The target is cytochrome c from Campylobacterota, possibly a single domain of it.

Target sequence: MIKSLGIIIAATAILSANENPKGVEGLSKETRALLADEMKHIEKGMHHIFSSIVKGEYEEISKTATDIHNSFIFAQSLTETQRAELKANLPQGFIDLDRSFHAAAAKLSEAAEFEDKAAVEENFSTMTGLCVQCHSTYAAQRFHAFSEQ

Starting nanobody, numbered sequentially along the chain: QVQLVESGGGLVQPGGSLRLSCAASGFTLSDYHMGWFRQDPGKEREFVAALSASGGYTAYADSVKGRFTISRDNAKNTLYLQMNNPKPEDTAVYYCARNRGGRSVDRVSAYIYWGQGTQVTVSS

In silico complex, binder last:
């Protein structure tokens, strides 16, 4: 029975005790704060974009999507230590999802500037799915609903 | 130094055709949304056409749809406006402009750098 294989998942928690933490939990306090600030900015922006879409406010969609695109943590001025820490602790899959998310934000901004309703909705849906994929893959300990699956 | 230089204007007969060029220097043209605007003396600039940085979107003023085509040649860093079947009301100074982003592409306020313009006169 597939559900009983959850015991095997519990065994991986024991293996975690034998290795340095990886993912967000392995970052220094300072670097985690930078990531947390980006996540807060993204959440506020996604709420605003949703509201703007349902009101047909294309300039607000474009402005907010551009702000999200520009919040890309790997595009910010990081110290060499912070950059090395992110590369050492964040799996490549996490980095790829983050890049895809910010690329989708740029596409959303362009679609909104040209008032392409269908592409606005499509790119917003893509951004939402990337949030879920990243959180369920790399942050299930923080977002407990995903760890029960 | 961002520069935009329009050329190709002149006198054209109704039903003819004319191609305007906008040579860009100081930046890569495909990194920015670009637009064409036109202006009669004493009036505000009027949107004509826009091309997205990606090349995936175009927009046209209703008055020129089906007659005008915006395009670019990235190797020449040049933007074009193909004007087919021009009408006397298309007579104006035509400007190309570089978009600043974050606003609808048909707004004059969405553009920060402008060329000097090229006169198009459609005989009546």
């Amino acid at each position: 029975m597939i559900k009983s294989l959850g015991i095997i998942i519990a065994a991986t928690a024991i293996l975690s005790a034998n290795e340095n933490p990886k993912g967000v939990e392995g970052l220094s306090k300072e670097t985690r704060a930078l990531l947390a600030d980006e996540m807060k900015h993204i959440e506020k922006g996604m709420h605003h974009i949703f509201s703007s879409i349902v009101k047909g406010e294309y300039e607000e969609i474009s402005k907010t999507a551009t702000d999200i695109h520009n919040s890309f943590i790997f595009a910010q001025s990081l110290t060499e230590t912070q950059r090395a820490e992110l590369k050492a602790n964040l799996p490549q899959g996490f980095i790829d999802l983050d890049r895809s998310f910010h690329a989708a934000a740029a596409k959303l901004s362009e679609a909104a500037e040209f008032e392409d309703k269908a592409a606005v909705e499509e790119n917003f849906s893509t951004m939402t799915g990337l949030c879920v994929q990243c959180h369920s893959t790399y942050a299930a300990q923080r977002f407990h609903a995903f760890s029960e699956q | 130094q961002v520069q935009l230089v329009e050329s190709g204007g002149g006198l054209v007969q109704p039903g003819g055709s004319l191609r305007l060029s906008c040579a860009a220097s100081g930046f890569t043209l495909s990194d920015y949304h670009m637009g064409w605007f036109r202006q009669d003396p004493g009036k505000e600039r009027e949107f004509v056409a826009a091309l997205s940085a990606s090349g995936g979107y175009t927009a046209y003023a209703d008055s020129v749809k089906g007659r005008f085509t915006i395009s670019r040649d990235n190797a020449k860093n040049t933007l074009y406006l193909q004007m087919n079947n021009p009408k006397p009301e298309d007579t104006a100074v035509y400007y190309c402009a570089r978009n600043r982003g974050g606003r609808s592409v048909d707004r004059v306020s969405a553009y920060i750098y402008w060329g000097q313009g090229t006169q198009v006169t459609v005989s009546s």

All structures and effects below come from a structural model, so they are plausible predictions that no experiment has checked.

What do N99H and G102N do in the binder's CDR3? Asn99 has no steady target contact, while the Gly102 backbone hydrogen-bonds to target Glu113.

Prediction: The pair is predicted to improve binding and becomes the baseline. His99 grazes Glu113, and Asn102 keeps the backbone bond while reaching target Lys63 and hydrogen-bonding to Thr66. Binder Ser104 also gains a hydrogen bond to target Glu115. Either change could be responsible.

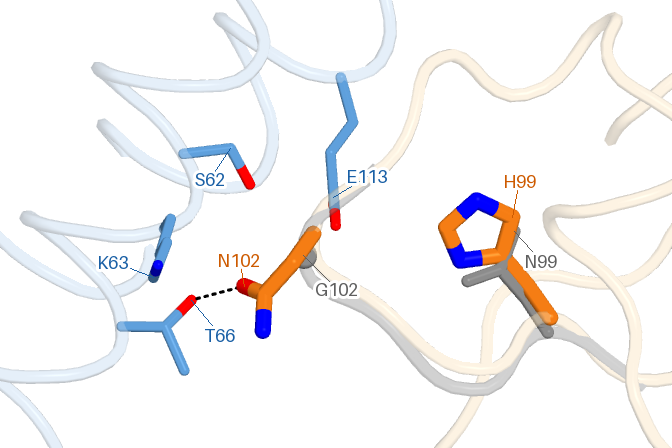
G102N and N99H near target Lys63, Thr66 and Glu113, with old side chains gray, new ones orange and target residues blue. Dashes in these pictures mark polar contacts in a single prediction; a bond that most other predictions lack is treated as absent in the text.

How does a candidate with A50K, Y57N, H99N and S104N fare? In CDR2, Ala50 rests on target Phe114, and Tyr57 covers Glu110, Ala111, Phe114 and Asp116, hydrogen-bonding to the last. His99 brushes Glu113, and Ser104 bonds to Glu115.

Prediction: It is expected to be a much weaker binder, and the baseline stays. The model cannot place it reliably. Crowding Phe114 with lysine or losing the tyrosine ring could each be costly.

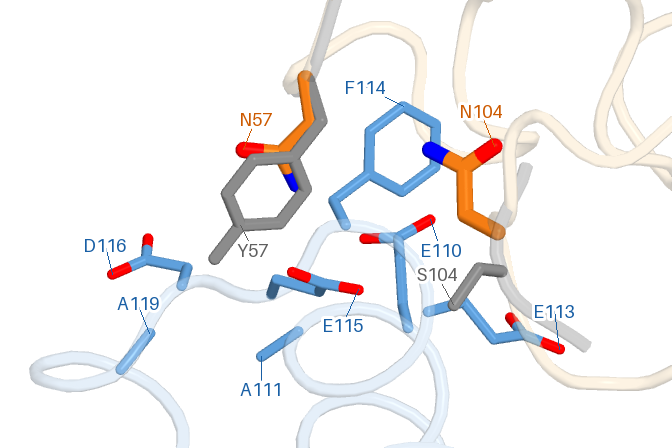
Y57N and S104N overlaid on the baseline pose, near target Phe114, Glu115 and Asp116.

What follows from N102G and A110G? Asn102 touches target Lys63, Thr66 and Glu113, while the binder's Ala110 has no lasting contact.

Prediction: Binding is predicted to stay about the same, so neither change is kept. Gly102 retains only the backbone bond to Glu113, and Gly110 makes no steady contact. The asparagine side chain apparently contributes little.

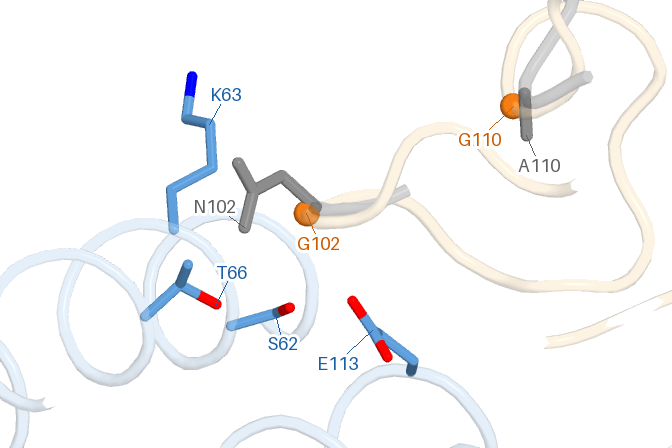
N102G and A110G, with target Lys63, Thr66 and Glu113.

What about Y57F alone? It removes the hydroxyl from the binder ring that spans target Glu110, Ala111 and Phe114 and hydrogen-bonds to Asp116.

Prediction: This change is predicted to improve binding greatly and joins the baseline. Phe57 loses the hydrogen bond but keeps those neighbours and adds target Lys107 and Ala119. A wholly nonpolar ring probably settles better against the alanines and Phe114, without the cost of stripping water from a hydroxyl.

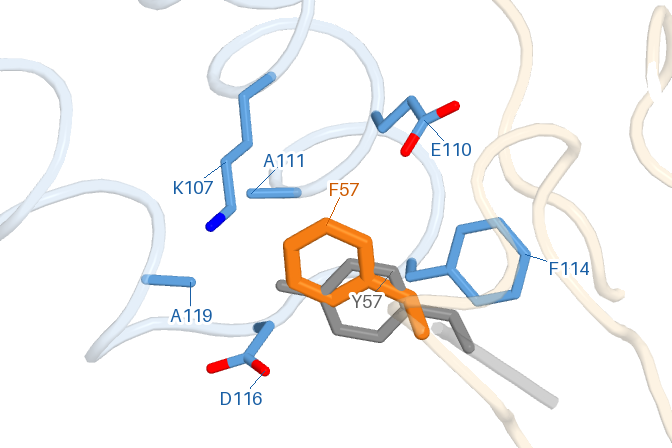
Y57F beside target Ala111, Phe114, Asp116 and Ala119.

How does S52V affect CDR2, where Ser52 lies against target Phe114?

Prediction: A much weaker binder is expected, and serine stays. No dependable bound structure emerges. Although valine is hydrophobic, its branched side chain may be too wide for this spot.

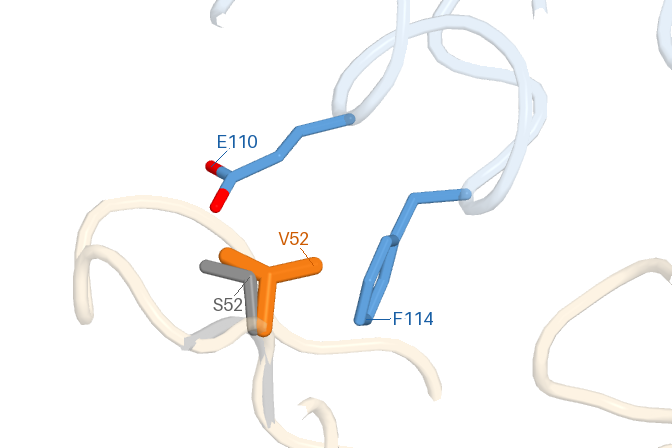
S52V overlaid on the baseline pose, beside target Glu110 and Phe114.

What happens with N102F and D106F in CDR3? Asn102 now hydrogen-bonds to target Ser62, Thr66 and Glu113 and touches Lys63. Asp106 has no steady partner.

Prediction: Together they are predicted to improve binding, and both are carried forward. Phe102 lies against Lys63 and Thr66 with its backbone bond intact, and Phe106 meets target Glu115. Binder Ser52 gains a hydrogen bond to Glu110, while binder Arg107 loses its salt bridge to Glu59. Added ring contact could help, as could removing a negative charge near an acidic surface.

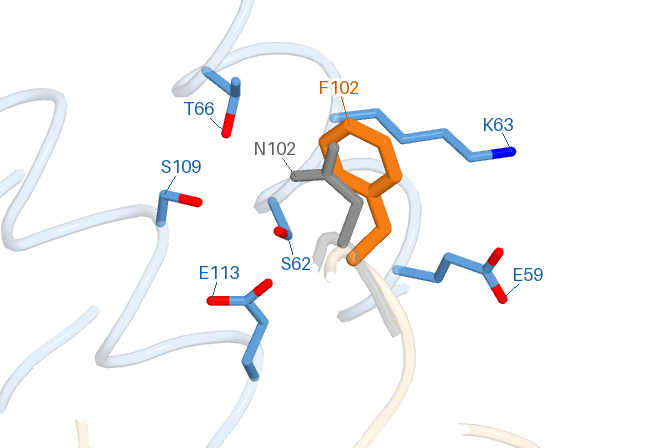
N102F near target Ser62, Lys63, Thr66 and Glu113.

What is the effect of A50F, F57I, H99Y and V105F? Ala50, Phe57 and Val105 all contact target Phe114. Val105 also forms a backbone-to-backbone hydrogen bond with Glu113, which His99 skims.

Prediction: The combination is predicted to impair binding severely and is dropped. Its placement on the target is uncertain. Extra rings may overfill the space around Phe114, though no single change can be blamed.

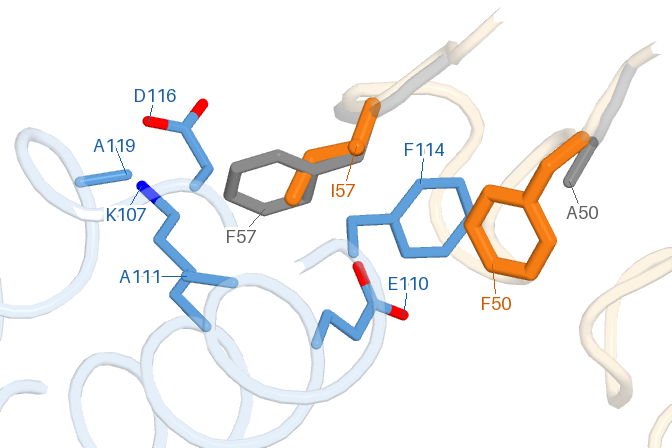
F57I and A50F overlaid on the baseline pose, near target Ala111, Phe114 and Ala119.

How do S52M and F102L compare with the baseline? Ser52 bonds to target Glu110 and touches Phe114, while Phe102 contacts Lys63, Thr66 and Glu113.

Prediction: This candidate is expected to be a far weaker binder and is set aside. The model finds no convincing arrangement. Methionine is the likelier cause, since enlarging residue 52 was already costly by itself.

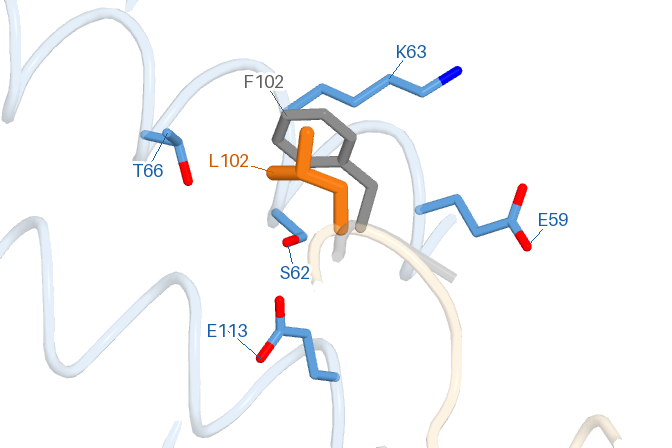
F102L near target Lys63, Thr66 and Glu113.

What if F102N is paired with R103F? Phe102 leans on target Lys63 and Thr66, and Arg103 only brushes Glu59 and Glu113.

Prediction: Little difference in binding is expected, so the baseline holds. Asn102 hydrogen-bonds to Ser62 and Thr66, and Phe103 meets Glu59, which also gains a backbone bond from binder Ser104 and a salt bridge from Arg107. Either these contacts offset the lost ring, or that ring matters little.

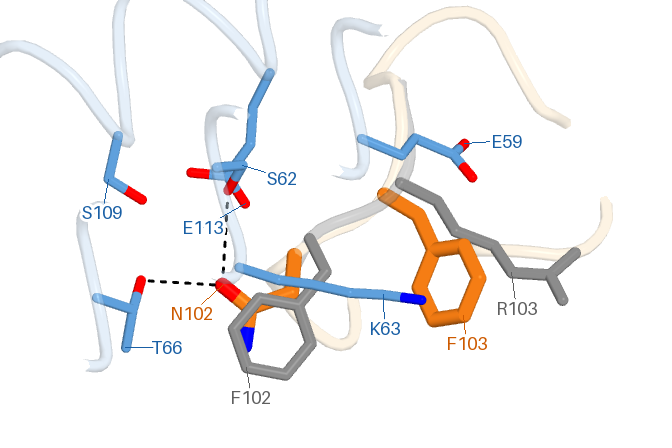
F102N and R103F near target Glu59, Ser62 and Thr66.

Where do S54E and F102S lead? In CDR2, Ser54 hydrogen-bonds to target Glu110 through both backbone and side chain. Phe102 covers Lys63 and Thr66.

Prediction: They are predicted to impair binding and are not kept. Glu54 has no steady contact, plausibly because Glu110 repels it. Ser102 retains only the backbone bond to Glu113, and the returning salt bridge from binder Arg107 to Glu59 does not compensate.

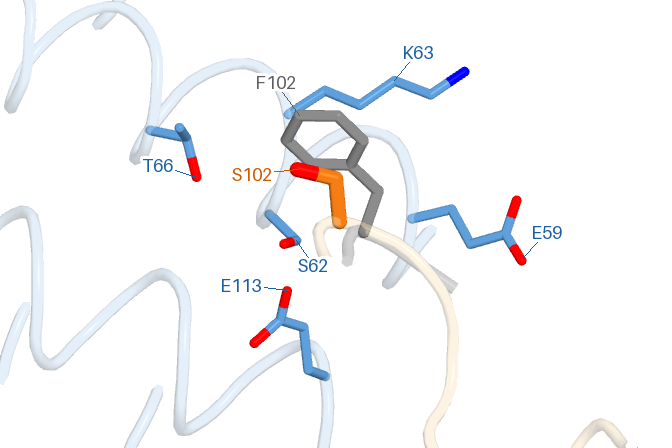
F102S near target Lys63, Thr66 and Glu113.

What does S52Q do to the binder position that bonds to target Glu110 and touches Phe114?

Prediction: Glutamine is predicted to impair binding sharply, so serine remains. The complex cannot be modelled with confidence. Since polar glutamine fares like nonpolar valine, size is probably the obstacle.

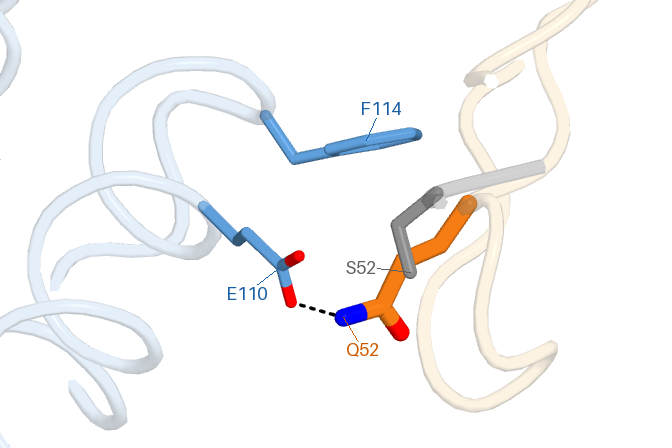
S52Q beside target Glu110 and Phe114.

What comes of F57Y in the present baseline? Phe57 touches target Glu110, Ala111, Phe114, Asp116 and Ala119.

Prediction: The candidate is expected to be a weaker binder, and phenylalanine stays. Tyr57 regains the Asp116 hydrogen bond but loses Ala119, while binder Arg103 settles against Glu59. Again, the close nonpolar fit seems worth more than the bond.

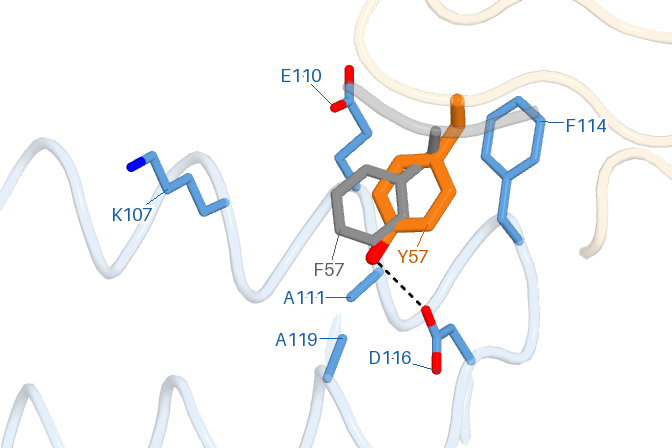
F57Y beside target Phe114, Asp116 and Ala119.

How does the binder respond to A59W and F102Q? Its Ala59, in CDR2, touches target Phe114, and Phe102 contacts Lys63, Thr66 and Glu113.

Prediction: Much weaker binding is expected, leaving the baseline unchanged. Trp59 reaches Phe114 and Glu115, and Gln102 loses Thr66. Binder Arg107 regains Glu59, but Ser52 loses its bond to Glu110. The bulky tryptophan may displace CDR2, though the contacts do not fully explain so large a drop.

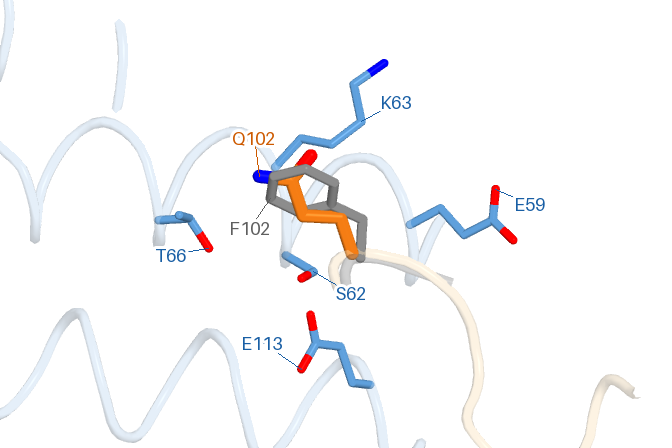
F102Q near target Lys63, Thr66 and Glu113.

What results from S52G and T58Y? Ser52 engages target Glu110 and Phe114, while Thr58, also in CDR2, just grazes Phe114.

Prediction: Binding is predicted to be essentially unchanged, and the baseline stands. Gly52 only skims both target residues, Tyr58 remains marginal, and binder Ala53 gains a backbone bond to Glu110. Smallness seems to matter more at 52 than the hydroxyl does.

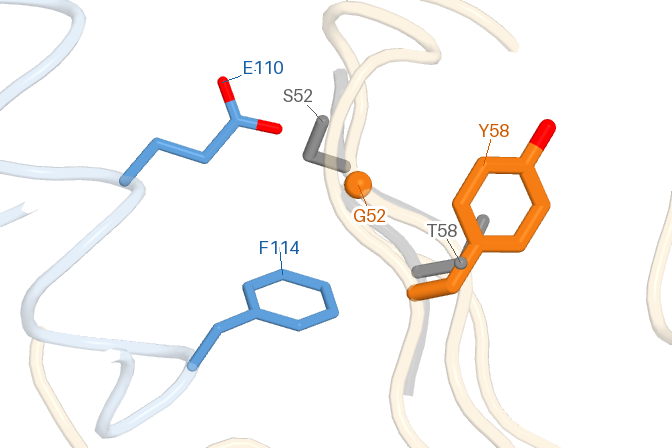
S52G and T58Y near target Glu110 and Phe114.

What do F57T and F102E bring? Phe57 spans the target patch around Ala111, Phe114 and Ala119, and Phe102 rests against Lys63 and Thr66.

Prediction: This pair is predicted to impair binding and is discarded. Thr57 hydrogen-bonds to Glu110 and touches Phe114 but loses Ala111, Asp116 and Ala119. Glu102 keeps the old contacts while bringing negative charge close to target Asp67. Binder Ser54 loses its backbone bond to Glu110, although Arg107 recovers Glu59. Both lost coverage and repulsion may contribute.

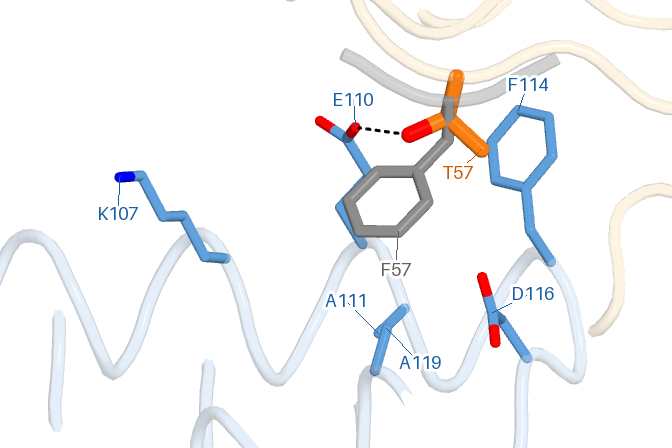
F57T near target Glu110, Ala111, Phe114 and Ala119.

What happens when H33T, G56E, G101R and R103L are combined? His33, in CDR1, touches target Glu110 and Phe114 and hydrogen-bonds to Glu113. Gly56 has no steady contact, Gly101 brushes Glu113, and Arg103 brushes Glu59 and Glu113.

Prediction: A stronger binder is expected, and all four changes are kept. Thr33 retains only Phe114. Glu56 forms a salt bridge with target Lys107, Arg101 hydrogen-bonds to Thr66, and Leu103 lies against Glu59. Binder Ala53 gains a backbone bond to Glu110 and His99 closes on Glu113, while Phe57 leaves Asp116. New contacts around the rim probably outweigh the losses, but no change is isolated.

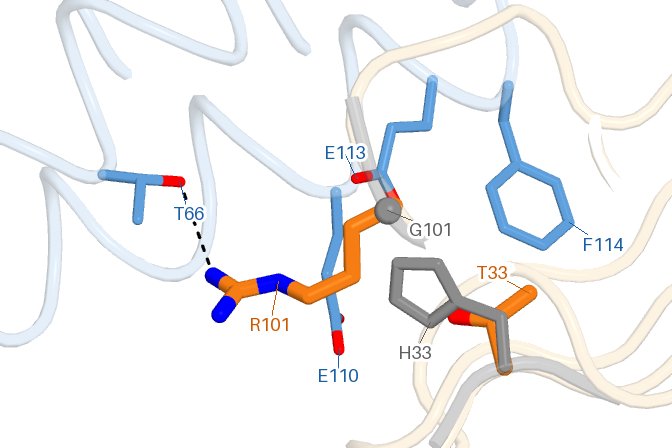
H33T and G101R near target Thr66, Glu110, Glu113 and Phe114.

This candidate is the best overall and is expected to be a much stronger binder than the start. It carries H33T, G56E, Y57F, N99H, G101R, G102F, R103L and D106F.

Final sequence: QVQLVESGGGLVQPGGSLRLSCAASGFTLSDYTMGWFRQDPGKEREFVAALSASGEFTAYADSVKGRFTISRDNAKNTLYLQMNNPKPEDTAVYYCARHRRFLSVFRVSAYIYWGQGTQVTVSS

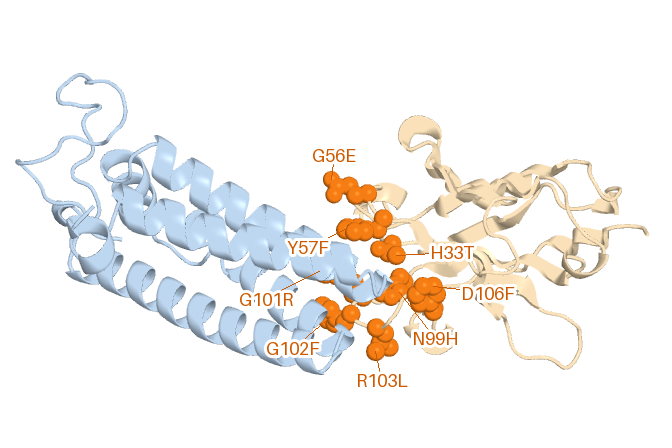
The whole final complex, with the target pale blue, the binder pale orange and side chains that differ from the start as orange spheres.

The predictions favor a binder that surrounds target Phe114 with compact residues at 33, 50, 52, 59 and 105, plus phenylalanine at 57 reaching Ala111 and Ala119. That ring is the best-supported preference, outperforming tyrosine in both directions. Position 52 needs to stay as small as serine or glycine. Target Glu110 takes hydrogen bonds from binder residues 52 to 54, and Glu113 holds the CDR3 backbone at 102 and 105.

At the rim, with evidence only from combined changes, the predictions favor histidine at 99, glutamate at 56 facing target Lys107, arginine at 101 near Thr66, and hydrophobic side chains at 102, 103 and 106. They disfavor enlarging residue 52 and, less certainly, adding bulk at 50, 59 or 105, removing the ring at 57, or placing acids at 54 and 102 beside target Glu110 and Asp67.